Student: The target is a bacterial HotDog ACOT-type domain-containing protein: MAELMLPAQANPAGFVHGGELMKMMDNAAGVAAARHSHTNVVTVLVNDIHFMHPVMVGSLVLINAHITYVRRSSMEVRVEVETEHISEEKRVKALTAYYTMVAVDEQGRPVEVPPLTVYTEEEIRLFKEGQERYEARKRQQK

The starting minibinder is: MPRYAVGEELADSARSMSVRMAYLILPDGYIKINVIPRRDGRYRVVLRYRSEYSDRRIELDLDGVKTLEEVDEKVDEMVDEIKRLISQ

Folding the sequences together gives this model.
């Protein structure tokens, strides 16, 4: 992440704007997706955004991103954000979302991605949920 | 090669798909810790302090770190160190 963060300069209430958080989440999702596909990737949509706790200036923001489902050139990435005010030593969930990323070649054309291997019951559950979201989206397009 | 594997391969060691990033939000900038898995099995940690007048970066290859649990321990150590320095 090379983008400059200026929350106090632009936010008189001391909040980090949701758009800034989503930019951090997109960066993490992109890294996770690119690591899996070994290609450039693009964000095509974001689902199931849950804002649970505001993030303030002077807080730690922890972002965890992992791939939950893949199909053809498409990858779904679950992104979770925790925050901890420096003085409180308690981490709380702040934001979650699912990012859909597409692997592309140098000409921007979709490229098939490697399969995803899942191990835990939670990973299996997330995979099945991602499959259902993919199939539901496919049905709506035609 | 299968494009999909579910329920047939259950192992705790396969959590290498996760990407972790940490930001400490400051009034005029941020401190970022980014952990990058490398193809040779090592991990690289990038610590970056960025403010209005400063942009400092430290990169460390973690040669002895082979599991995500060990990576998490290193990230927690870095977070604790940063919190200690800020609190002084």
């Amino acid at each position: 992440m090379a983008e400059l963060m200026l929350p106090a300069q632009a936010n008189p209430a001391g909040f980090v704007h949701g758009g800034e958080l989503m930019k951090m989440m997109d960066n993490a999702a992109g890294v996770a997706a690119a690591r899996h596909s070994h290609t450039n990737v693009v964000t095509v949509l974001v689902n199931d955004i849950h804002f649970m706790h505001p993030v303030m200036v002077g807080s730690l923001v922890l972002i965890n991103a992992h791939i939950t489902y893949v199909r053809r050139s498409s990858m779904e990435v679950r992104v979770e954000v925790e925050t901890e005010h420096i003085s409180e030593e308690k981490r709380v969930k702040a934001l979650t979302a699912y990012y859909t990323m597409v692997a592309v070649d140098e000409q921007g054309r979709p490229v098939e991605v490697p399969p995803l291997t899942v191990y835990t019951e939670e990973e299996i559950r997330l995979f099945k949920e991602g499959q259902e979201r993919y199939e539901a989206r496919k049905r709506q397009q035609k | 090669m299968p494009r999909y594997a579910v329920g047939e391969e259950l192992a705790d060691s396969a959590r290498s798909m996760s990407v972790r990033m940490a930001y400490l939000i400051l009034p005029d900038g941020y401190i970022k810790i980014n952990v990058i898995p490398r193809r040779d099995g090592r991990y690289r940690v990038v610590l970056r302090y960025r403010s209005e007048y400063s942009d400092r970066r430290i990169e460390l290859d973690l040669d002895g770190v082979k599991t995500l649990e060990e990576v998490d321990e290193k990230v927690d150590e870095m977070v604790d160190e940063i919190k200690r320095l800020i609190s002084q």

Every structure here, and every gain, loss or tie, is computed rather than measured.

Do the mutations Y23L and E52R make this a better or a worse binder?

Tutor: A far better one, by prediction, and it becomes the running best. The start has no reliable placement on the target. Now Leu23, in the binder's first strand, pairs its backbone with target Val61 and rests against Met24, Val61 and Ile63. Binder loop residue Arg52 forms a salt bridge with target Glu20, which a glutamate would probably repel. Either mutation could be responsible.

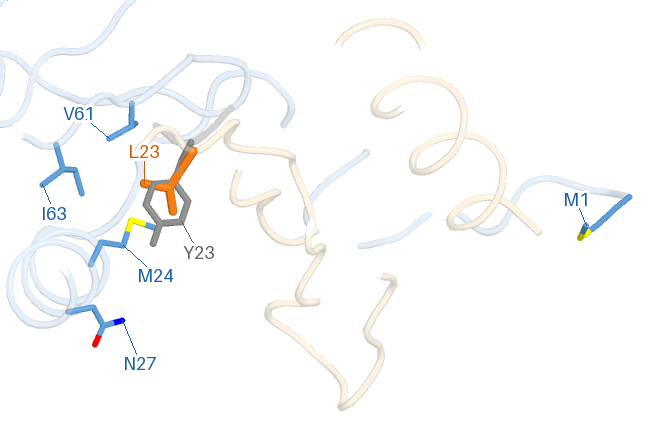
Y23L near target Met24, Val61 and Ile63, with the old side chain gray, the new one orange and target residues blue. These views use one predicted model apiece and draw its polar contacts as dashes; the description keeps to bonds found in a majority of the models.

Student: True or false: adding A5K and D61S makes it bind less tightly.

Tutor: False; it is predicted to bind more tightly, so both carry forward. Binder Lys5 only grazes target Arg91, and binder position 61 still makes no lasting contact. The benefit may be indirect: binder Glu9 gains a salt bridge to target Arg91 and binder Tyr4 shifts from target Leu60 to Ile86, while binder Arg3 loses its bonds to target Glu84 and Arg91.

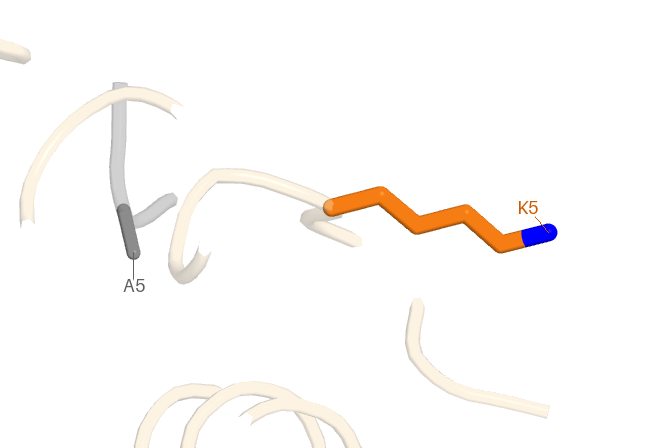
A5K, with the old binder laid onto the new pose and no target residue close enough to draw.

Student: Does V19T weaken or strengthen the association?

Tutor: Neither, in the model, so Val19 stays. Both residues sit against the target's helical Val31 and Ala32 and pair backbones with its Ala65. Threonine keeps valine's branched shape and trades packing against target Arg35 for a hydrogen bond, apparently an even exchange.

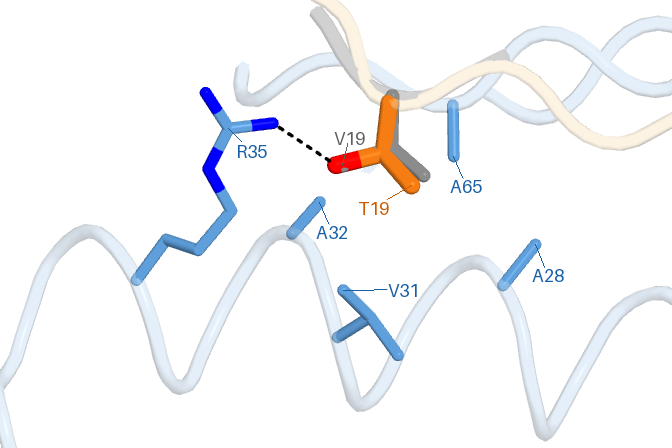
V19T beside target Val31, Ala32, Arg35 and Ala65.

Student: Do Y4T and V6M favour binding or disfavour it?

Tutor: They are predicted to disfavour it. Binder Met6 meets target Leu60 as valine did, but Thr4 gives up the tyrosine's contact with target Ile86 and merely brushes Glu84. Losing the ring is the likelier cause.

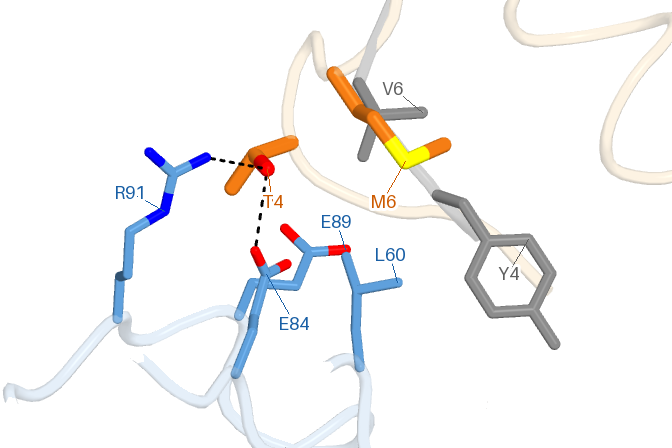
Y4T and V6M near target Leu60, Glu84 and Arg91, with the old binder laid onto the new pose.

Student: Would R20N with R52K give a better or a worse binder?

Tutor: Neither; predicted binding stays comparable, and the running best stands. Binder Asn20 hydrogen-bonds to target Asn64, which arginine hardly reached. Binder Lys52 keeps the salt bridge to target Glu20, suggesting that either positive side chain serves.

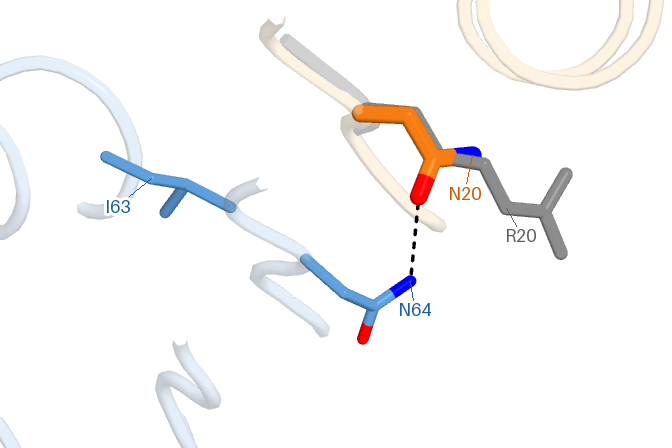
R20N beside target Ile63 and Asn64.

Student: True or false: the A14L design binds less tightly than the running best.

Tutor: False; computed binding is roughly equal. Alanine and leucine in this binder loop both just skim target Arg35, so the added bulk finds little to bury.

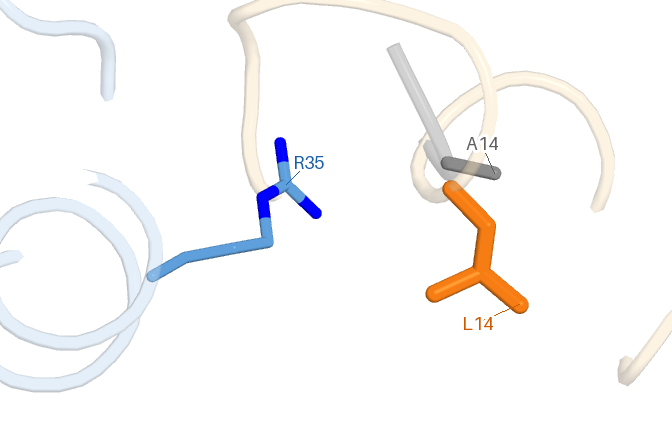
A14L near target Arg35.

Student: Do V6I and L23M weaken or strengthen the association?

Tutor: They are expected to do neither. Binder Ile6 touches target Leu60 more lightly than valine did. Binder Met23 keeps target Met24 and the backbone bond to Val61, but loses the packing against Val61 and Ile63. Both sites seem to tolerate some hydrophobic swaps.

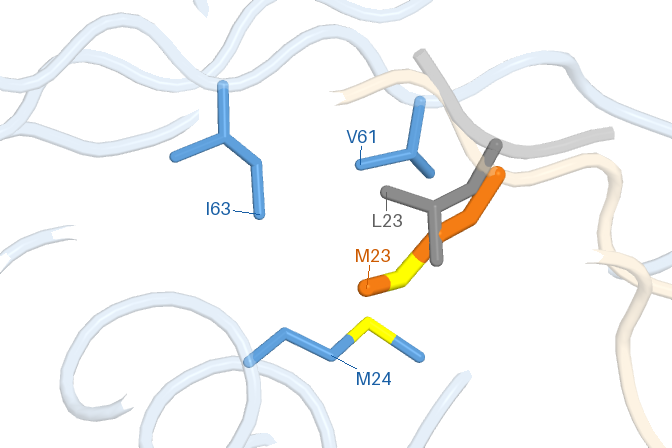
L23M beside target Met24, Val61 and Ile63.

Student: Does S18V favour binding or disfavour it?

Tutor: It strongly disfavours predicted binding. Binder Ser18, in the first strand, lies lightly against target Arg35, Asn64, Ala65 and His66; with valine, the binder has no dependable docked position. A branched side chain may crowd the strand pairing, though such faint contacts don't establish why.

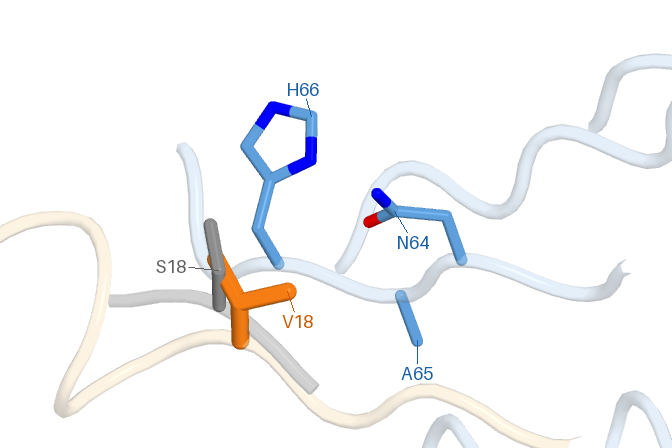
S18V near target Asn64, Ala65 and His66.

Student: Can you assess whether A22Y makes a better or a worse binder?

Tutor: A far worse one, as modelled. Binder Ala22 only grazes the target strand from Leu60 to Leu62. Tyrosine presses against Leu62 and its neighbours gain contacts, but binder Arg3 leaves target Ile86. Perhaps the ring displaces the binder's N-terminal loop.

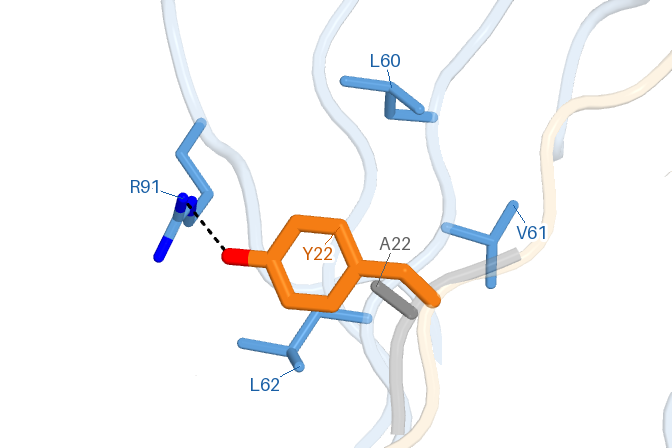
A22Y beside target Leu60, Val61, Leu62 and Arg91.

Student: True or false: R3M with R20H loosens binding.

Tutor: False; the prediction is about level. Binder Met3 lies against target Ile86 as arginine did, so that contact probably needs no charge. Binder His20 adds a hydrogen bond to target Asn64 without evident benefit.

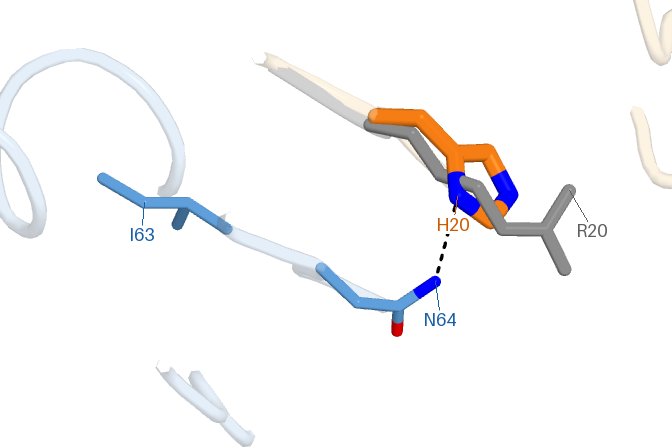
R20H beside target Ile63 and Asn64.

Student: Does the design with S16Y and V19K weaken or strengthen the association?

Tutor: It weakens the computed association. Where serine scarcely met target Arg35, binder Tyr16 packs against Arg35, His36 and His38 and adds hydrogen bonds. However, binder Lys19 brings a positive charge into valine's hydrophobic site, close to target Arg35. That repulsion plausibly outweighs the new contacts.

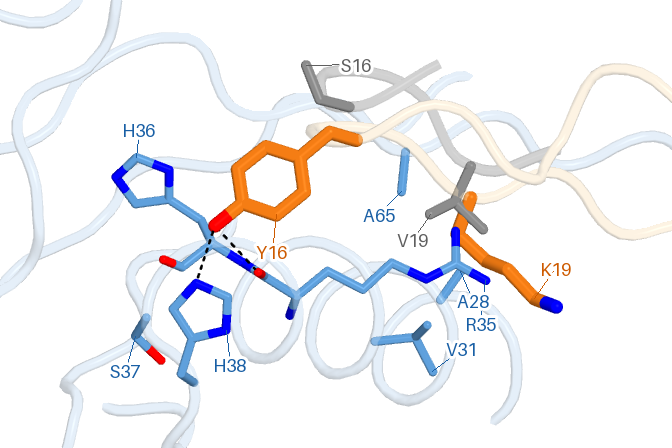
V19K and S16Y near target Val31, Arg35, His36 and His38.

Student: Do R20S and A22L favour binding or disfavour it?

Tutor: They disfavour it in the model. Binder Ser20 hydrogen-bonds to target Asn64, as asparagine and histidine did harmlessly. Binder Leu22 fills in against target Leu60 and Leu62, while binder Arg3 loses target Ile86 and binder Leu23 loses target Ile63. As with A22Y, bulk at position 22 is the suspect.

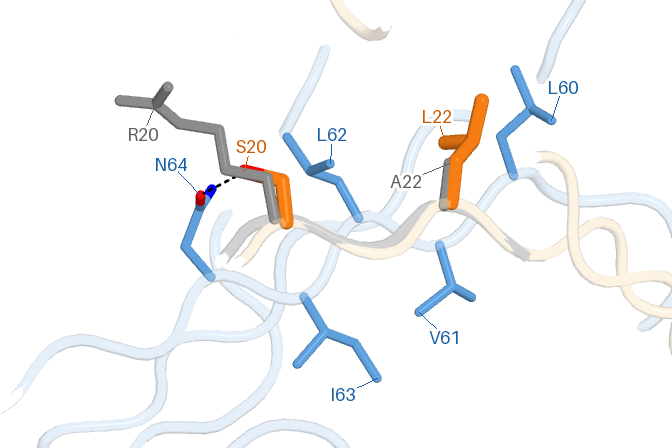
A22L and R20S along target Leu60 to Asn64.

Student: Is the binder better or worse with R20Q?

Tutor: Neither; it is predicted to stay comparable. Glutamine settles against target Asn64 more closely than arginine, but this binder position seems indifferent among the polar residues tried.

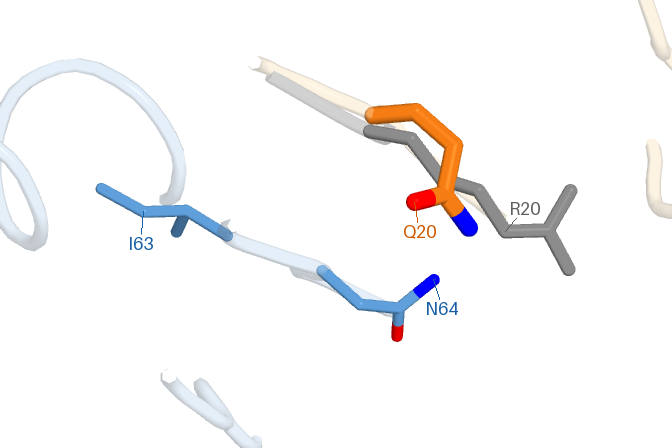
R20Q beside target Ile63 and Asn64.

Student: True or false: the L23Y design binds less tightly than the running best.

Tutor: False; it is computed to bind more tightly and becomes the running best. Binder Tyr23 keeps the backbone bond to target Val61 and lies against Met24 and Ile63. It gains no new partner, though a broad ring may cover that hydrophobic patch better. Since this restores the starting residue, E52R probably drove the first design's gain.

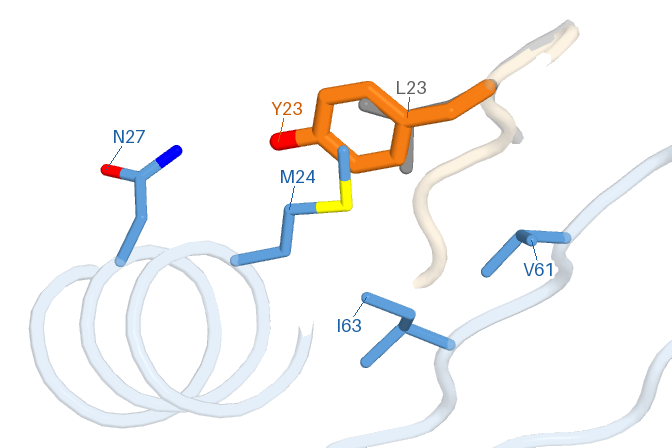
L23Y beside target Met24, Asn27, Val61 and Ile63.

Student: Do A22P and Y53S weaken or strengthen the association?

Tutor: They weaken it greatly, by prediction. Binder Pro22 contacts target Leu62 more fully than alanine, but proline lacks a backbone NH and generally suits strands poorly. Binder Ser53 also loses the tyrosine's packing against target Pro7. Either or both could be to blame.

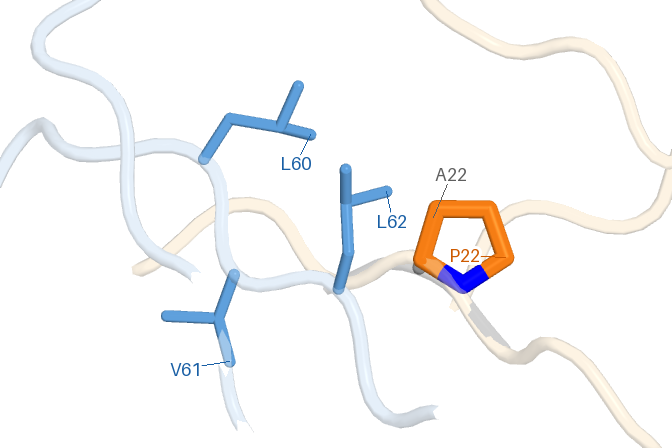
A22P beside target Leu60, Val61 and Leu62.

Student: Do Y23V and I25W favour binding or disfavour it?

Tutor: They heavily disfavour modelled binding. Binder Val23 no longer reaches target Ile63. Binder Trp25 retains isoleucine's contacts with target Val16, Val57 and Val61 and extends to Glu20, Leu21 and Met24, while binder Met21 loses target Val31. Tryptophan may overfill its site while valine underfills the other.

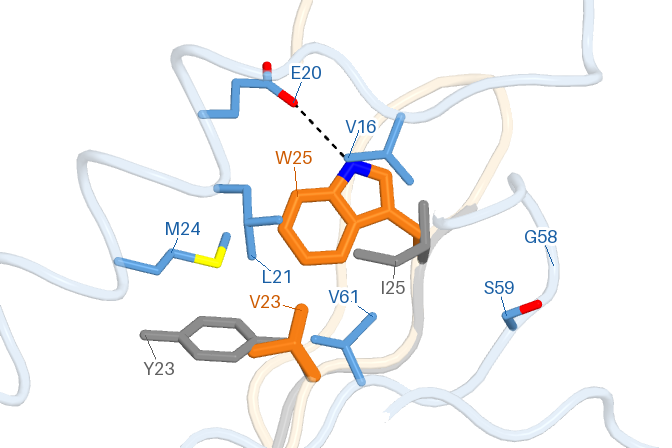
I25W and Y23V near target Val16, Glu20, Leu21, Met24 and Val61.

Student: Does K5R turn this into a better or a worse binder?

Tutor: Neither; expected binding is comparable, so Lys5 stays. Arginine keeps the backbone hydrogen bond to target Arg91 and adds a salt bridge to target Glu89. Such bridges often yield little where water competes for the charges.

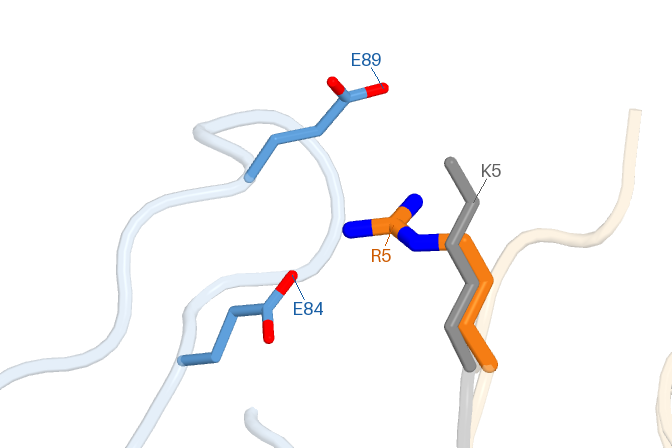
K5R near target Glu84 and Glu89.

Student: True or false: the design with V19D and Y23W binds less tightly than the running best.

Tutor: True, it is predicted to bind far less tightly. Binder Trp23 keeps tyrosine's contacts. Binder Asp19 forms a salt bridge with target Arg35 but loses valine's contact with Val31. Burying a charge is the probable cost, since the Lys19 design also suffers while neutral threonine is tolerated, although neither charge is tried alone.

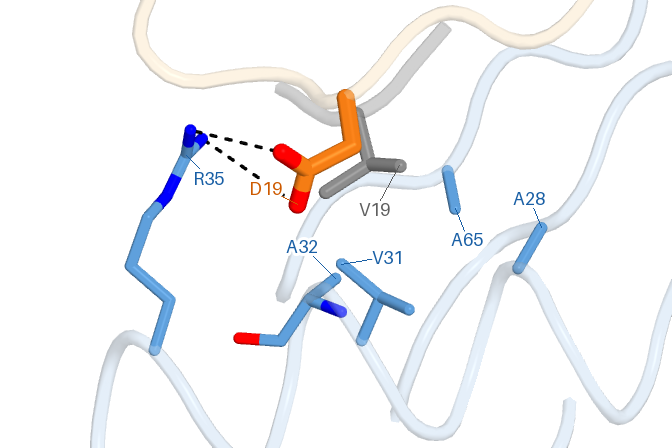
V19D beside target Val31, Ala32, Arg35 and Ala65.

Student: Which design is best overall?

Tutor: The one carrying A5K, E52R and D61S, with Tyr23 restored. It ranks far above the start and has a confidently predicted interface: MPRYKVGEELADSARSMSVRMAYLILPDGYIKINVIPRRDGRYRVVLRYRSRYSDRRIELSLDGVKTLEEVDEKVDEMVDEIKRLISQ

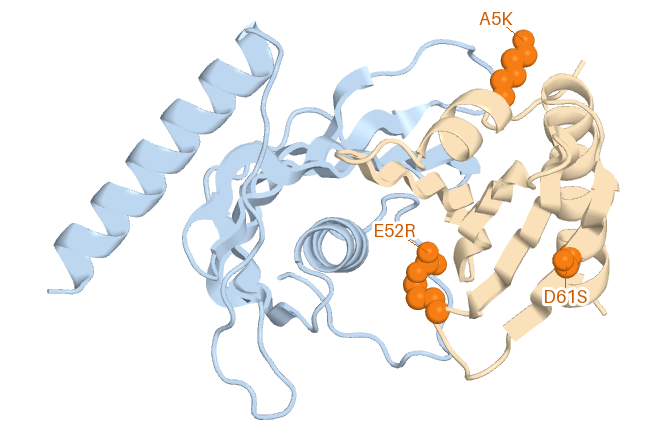
The final complex, with the target pale blue, the binder pale orange and side chains that differ from the start as orange spheres.

Student: What does this target want from a binder?

Tutor: The predictions favour a binder strand whose backbone pairs with target Gly58, Ser59, Val61, Ile63 and Ala65. Its alternating side chains should fit the hydrophobic surface alongside: a small, uncharged Val19 against target Val31 and Ala32, Met21 against target Ala28 and Val31, an aromatic Tyr23 against target Met24 and Ile63, and Ile25 against target Val16, Val57 and Val61.

Around that strand, they favour a positive charge at binder position 52 facing target Glu20, binder Glu9 facing target Arg91, and probably binder Tyr4 and Tyr53 on target Ile86 and Pro7. Binder positions 14 and 20 appear permissive, while Ser18 and Ala22 are best kept small. With less certainty, because the mutations come in pairs, they argue against a charge at binder position 19, proline at 22, and shrinking 23 while enlarging 25.